Q: Which surface of the target does this nanobody cover? The target is small ribosomal subunit protein uS8 from Francisella tularensis.

Target: MSMQDPIADMFTRIRNGLSAEKEFVSVPFSKIKMEIANFLVNEGYIKSCSKGTTSMGHPSIEVELKYHAGAPVIEMIKRVSRPSLRIYKSHADLPKVYGGYGVAIVSTSKGLVSDRKARDLGVGGEIIGYVA

Starting nanobody: EVQLVESGGGLVQAGGSLRLSCAASGFTVSDYEMGWYRQAPGKQRVVVASIDDAGYTFYSNSVKGRFTISRDNAKNTVYLQMNSLKPEDTAVYYCAKEEVVISGGTIREEKYWGQGTQVTVSS

A: It covers an N-terminal helix, met by CDR2, and a stretch of strands and loops, met by CDR3. Binder Tyr56 and Phe58 lie along the helix, while CDR3 pairs with the backbone of target Lys96. Acidic binder residues meet target Lys78 and Arg82. Numbering is sequential along each chain, not by an antibody scheme. All structures and outcomes here are computed, not measured.

Q: The first step combines D31Y, A54F and Y59L. Is the variant stronger or weaker than the start?

A: Far weaker, by prediction. Originally, binder Asp31 grazes target Arg82, Ala54 grazes target Gln4 and Asp5, and the Tyr59 backbone hydrogen-bonds to target Asn16 and Ser19. The variant cannot be placed reliably, so contacts identify no culprit.

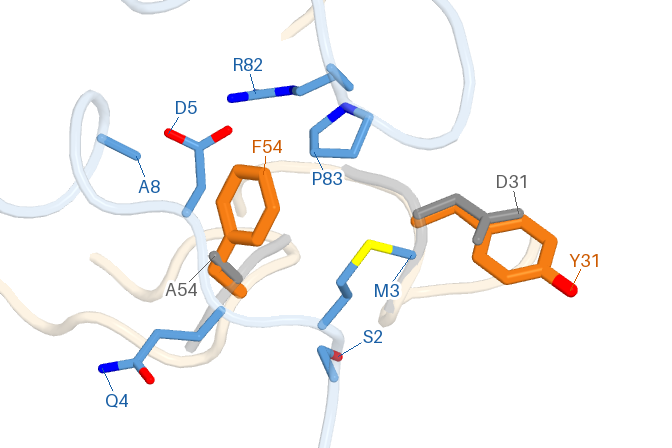
Edits A54F and D31Y near target Gln4, Asp5 and Arg82, with old side chains gray, new ones orange and target residues blue. In every panel, a dashed line is a polar contact in that particular model; the discussion ignores those that don't recur across predictions.

Q: Rank Y56G, T57M and F58N together against the start.

A: The start is predicted to bind far more strongly. Its Tyr56 and Phe58 cover the target helix from Asp5 to Ser19, and its Thr57 backbone bonds to target Asn16. The variant has no dependable binding geometry, plausibly because both rings are gone.

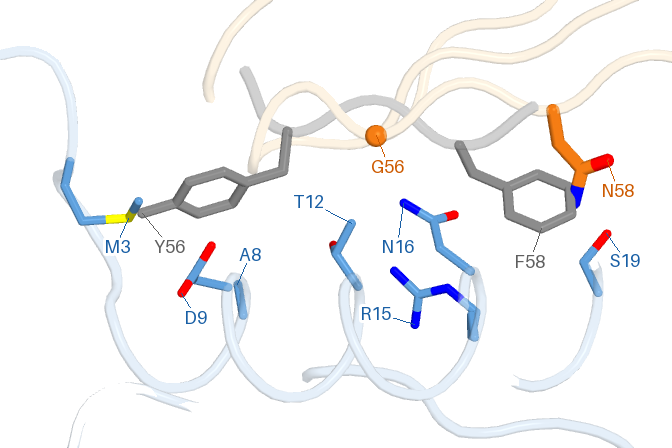
Y56G and F58N near target Ala8, Asp9, Thr12, Arg15 and Asn16.

Q: What does T106D do to affinity?

A: It raises predicted affinity, making this the incumbent, the best design so far. In CDR3, Thr106 hydrogen-bonds to the backbone of target Lys96. Aspartate instead bonds to the backbone of target Tyr98 and Gly99 and rests against Tyr98. The gain may owe as much to removing threonine as to these contacts.

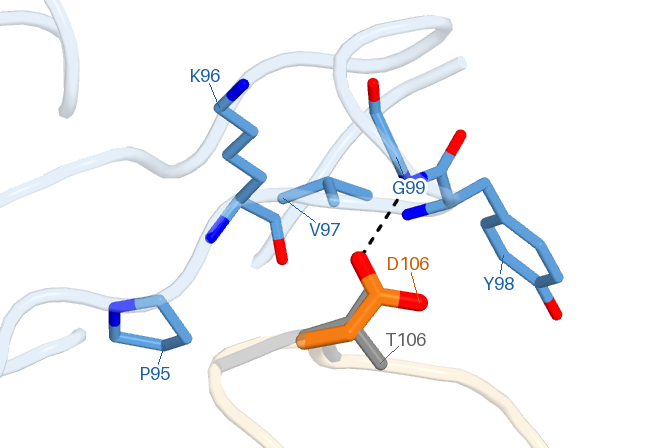
T106D beside target Lys96, Tyr98 and Gly99.

Q: Is F58S stronger or weaker than the incumbent?

A: Far weaker, as modelled. Binder Phe58 lies against target Arg15, Asn16 and Ser19. Serine hydrogen-bonds to the first two, but binder Tyr59 loses its backbone bond to target Asn16. A small polar group apparently cannot replace the ring's broad surface.

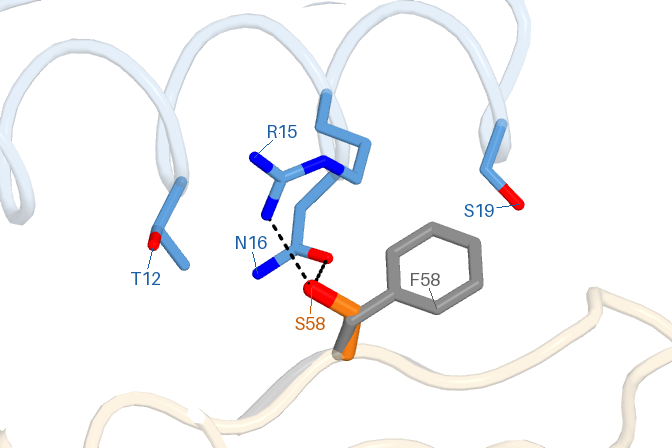
F58S with target Thr12, Arg15, Asn16 and Ser19.

Q: How does the combination V100I, E109L and K111Y rank?

A: It appears stronger in the prediction and becomes the incumbent, retaining T106D. Binder Val100 touches target Tyr130, and the larger isoleucine also reaches Val80. Leu109 gives up glutamate's salt bridge to target Lys78 but keeps a backbone bond to target Tyr98. Binder position 111 makes no lasting contact either way. Added nonpolar surface may help, though no edit is isolated.

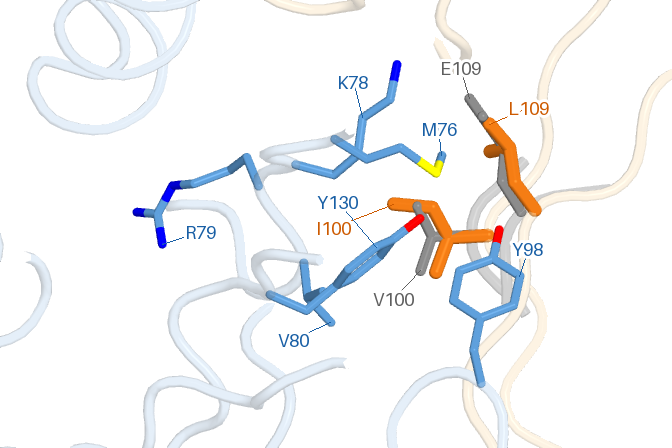
V100I and E109L near target Lys78, Val80, Tyr98 and Tyr130.

Q: What does R108T do to affinity?

A: Nothing meaningful is predicted, so the incumbent stays. Arginine and threonine both lean on target Tyr98, suggesting that this CDR3 position needs no positive charge.

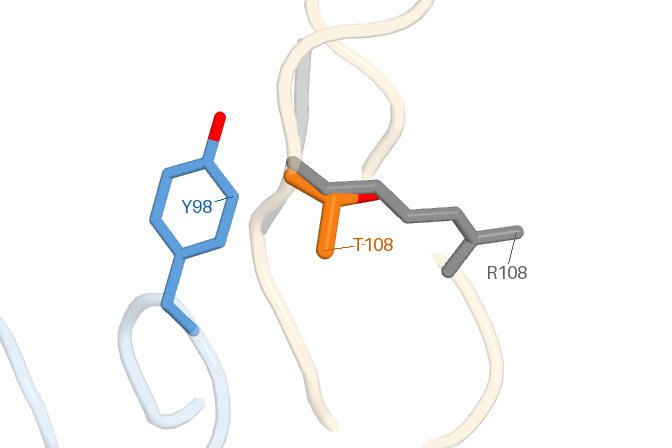
R108T beside target Tyr98.

Q: Do A54S, I107L and R108T make a stronger or weaker binder?

A: A far weaker one is predicted. In the incumbent, Ile107 nestles against target Pro95, Val97 and Tyr130, Arg108 meets target Tyr98, and Ala54 skims target Gln4 and Asp5. No trustworthy complex emerges for the variant. Since R108T alone is neutral, suspicion falls on I107L, though A54S is not excluded.

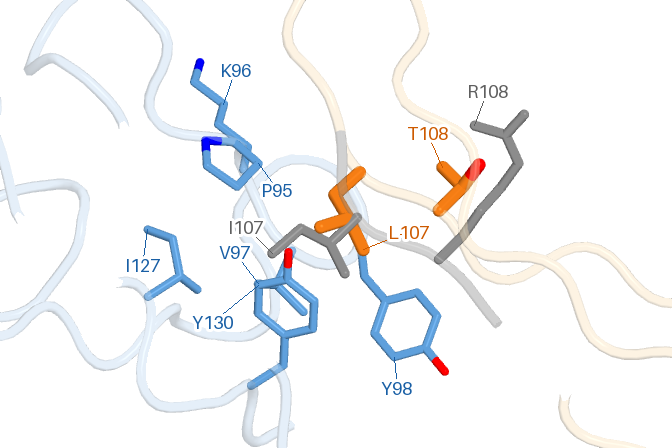
I107L and R108T near target Pro95, Val97, Tyr98 and Tyr130.

Q: Which binds more strongly, F58N or the incumbent?

A: The incumbent, by a wide computed margin. Asparagine trades the ring's packing for hydrogen bonds to target Thr12, Arg15 and Asn16, while binder Thr57 and Tyr59 lose their backbone bonds to the helix. The ring may hold its neighbours in place.

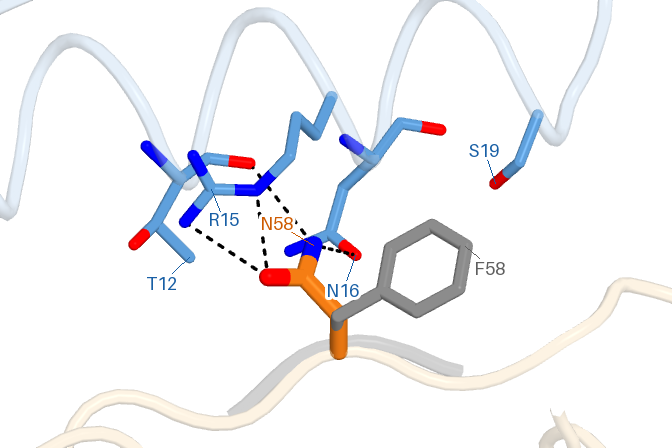
F58N with target Thr12, Arg15, Asn16 and Ser19.

Q: What do F58E and D106E do to affinity?

A: They lower predicted affinity. Binder Glu58 forms a salt bridge with target Arg15, yet the neighbouring backbone bonds vanish again. Glu106 keeps aspartate's hydrogen bonds and shifts its packing from target Tyr98 to Lys96. The missing ring seems the likelier cause.

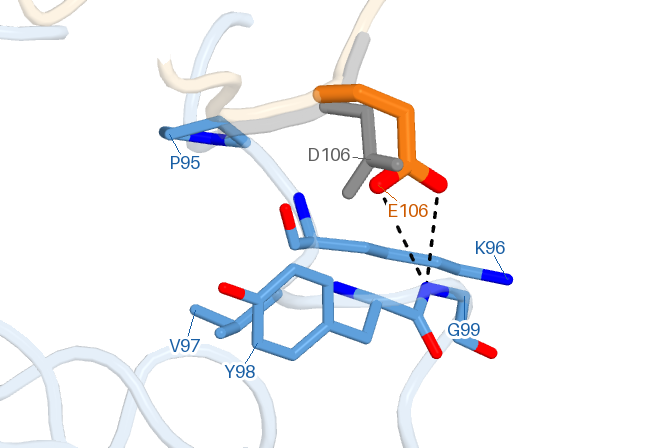
D106E beside target Lys96, Tyr98 and Gly99.

Q: Is F58Y stronger or weaker?

A: Neither; it is expected to bind equivalently and is not kept. Tyrosine preserves the ring's contacts with target Arg15, Asn16 and Ser19 and adds a hydrogen bond to Ser19. The shared aromatic face appears to be what matters.

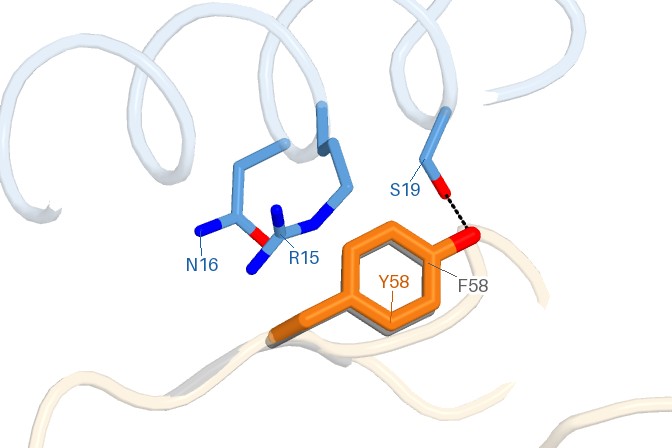
F58Y with target Arg15, Asn16 and Ser19.

Q: Rank F58Q against the incumbent.

A: The incumbent is predicted to be far stronger. Glutamine hydrogen-bonds to target Arg15 and Asn16 but retains the ring's packing only at Arg15. Binder Thr57 and Tyr59 lose their backbone bonds to target Asn16, again suggesting that polar contacts are poor compensation.

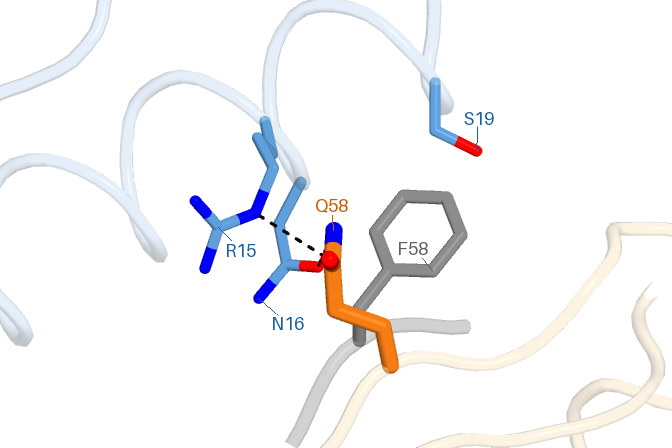
F58Q with target Arg15, Asn16 and Ser19.

Q: What do D106Y, I107L and R108T do to affinity?

A: Computed affinity falls sharply. Binder Tyr106 lies against target Lys96 and Tyr98 without aspartate's hydrogen bonds, and Thr108 still meets target Tyr98. Leu107 keeps the backbone pairing but loses target Val97. Isoleucine's branching may fit better, though these edits are not separated.

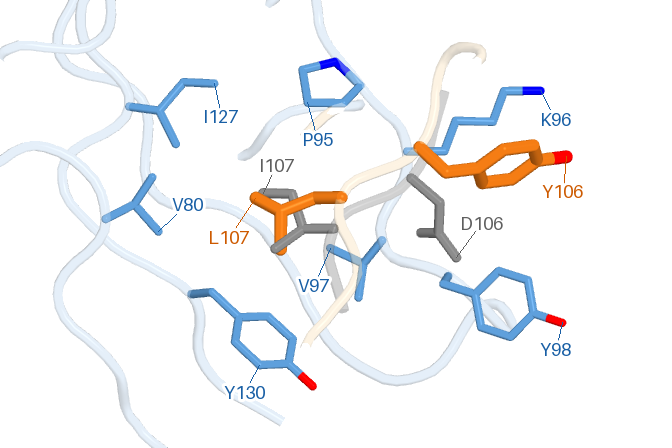
I107L and D106Y near target Pro95, Lys96, Val97, Tyr98 and Tyr130.

Q: Is R108W stronger or weaker?

A: Neither, by prediction, and the incumbent stays. Tryptophan only brushes target Tyr98 and Tyr130, whereas arginine rests against Tyr98. That side-chain contact probably contributes little.

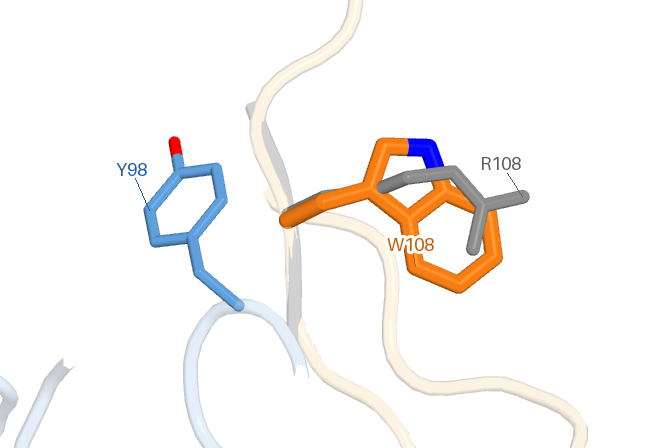
R108W beside target Tyr98.

Q: How do I100V, D106T and L109E together rank?

A: Far below the incumbent in predicted binding. Binder Val100 loses target Val80, Thr106 returns to target Lys96, and Glu109 meets target Met76, Tyr98 and Tyr130 without regaining its salt bridge. These reversions leave only K111Y, so that edit alone does not sustain the gains.

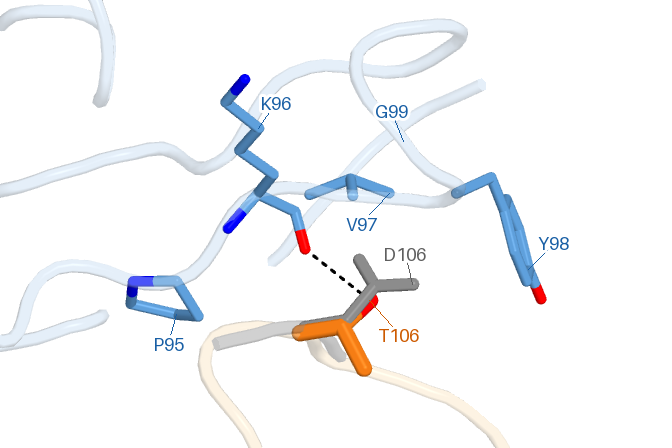
D106T beside target Lys96, Tyr98 and Gly99.

Q: What does D106S do to affinity?

A: Modelled affinity holds steady, and aspartate stays. Serine gives up the hydrogen bonds to target Tyr98 and Gly99 and merely skims Pro95 and Lys96. Those bonds thus seem dispensable, and the contacts do not explain why threonine fares worse.

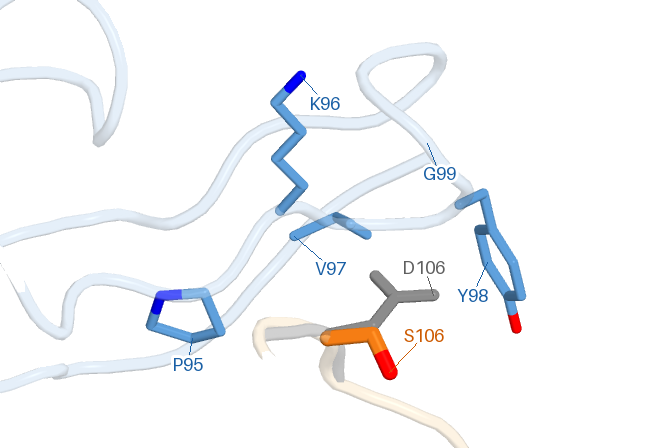
D106S beside target Pro95, Lys96, Tyr98 and Gly99.

Q: Do D53S and L109P make a stronger or weaker binder?

A: Neither; predicted binding is equivalent, and they are not kept. In CDR2, Ser53 replaces the salt bridge to target Arg82 with a hydrogen bond. Binder Pro109, lacking a backbone NH, rests against target Tyr98 instead of bonding to it. Both changes may be mild, or may offset each other.

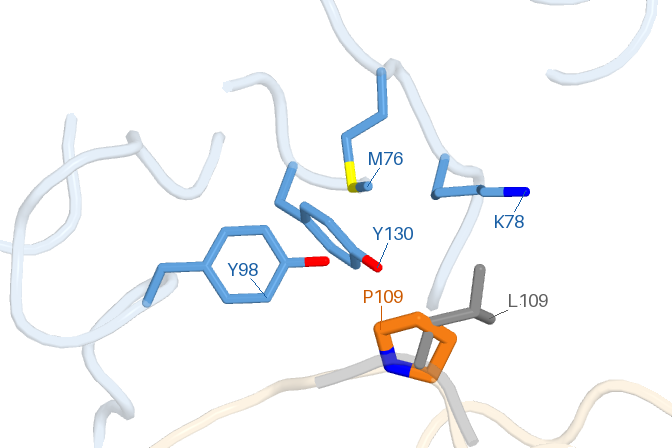
L109P near target Met76, Lys78, Tyr98 and Tyr130.

Q: Rank M34T with D106Y against the incumbent.

A: The variant is predicted to be slightly stronger and becomes the incumbent. Position 34, in CDR1, has no persistent target contact before or after. Binder Tyr106 exchanges aspartate's hydrogen bonds for packing across target Lys96 and Tyr98, while Leu109 gains target Lys78 and Tyr130 but loses its backbone bond. Broader packing may help, but neither edit can be credited alone.

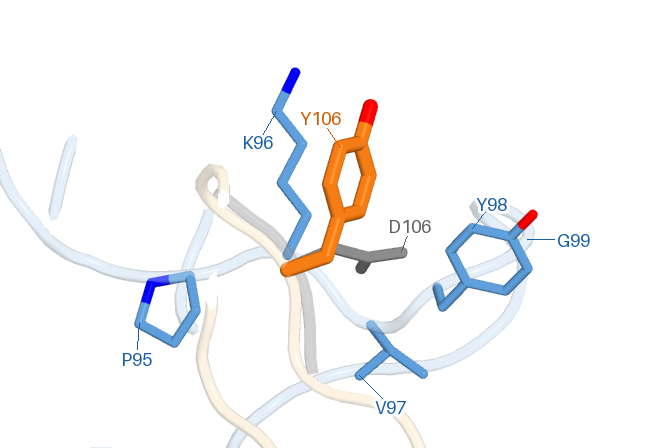
D106Y beside target Lys96, Tyr98 and Gly99.

Q: Which design is best overall?

A: This incumbent, carrying M34T, V100I, T106Y, E109L and K111Y. It is predicted to bind far better than the start, with a confidently modelled interface.

Final design: EVQLVESGGGLVQAGGSLRLSCAASGFTVSDYETGWYRQAPGKQRVVVASIDDAGYTFYSNSVKGRFTISRDNAKNTVYLQMNSLKPEDTAVYYCAKEEIVISGGYIRLEYYWGQGTQVTVSS

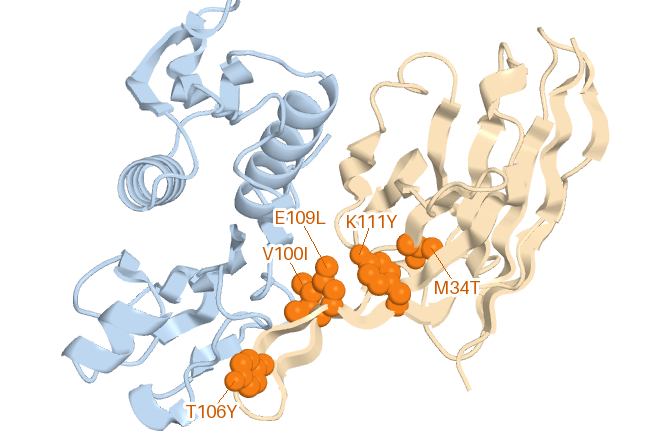
The final complex, with the target pale blue, the binder pale orange and side chains that differ from the start as orange spheres.

Q: What does this target want from a binder?

A: Along the helix, the predictions favor phenylalanine or tyrosine at binder position 58, flanked by backbone bonds from positions 57 and 59. Binder Tyr56 also covers the helix, although it is never edited alone.

In CDR3, they favor backbone pairing with target Lys96 and Tyr98, plus nonpolar side chains near target Val80, Pro95 and Tyr130. Binder Ile100, Ile107 and Leu109 supply these, on evidence from combined edits. Binder Glu33 and Glu98 keep salt bridges to target Lys78, but their importance is untested. Binder position 108 is permissive, and 106 accepts aspartate, serine or, alongside M34T, tyrosine.

The predictions disfavor threonine at 106, probably leucine at 107, and most clearly a nonaromatic polar side chain at 58, even one that makes new hydrogen bonds.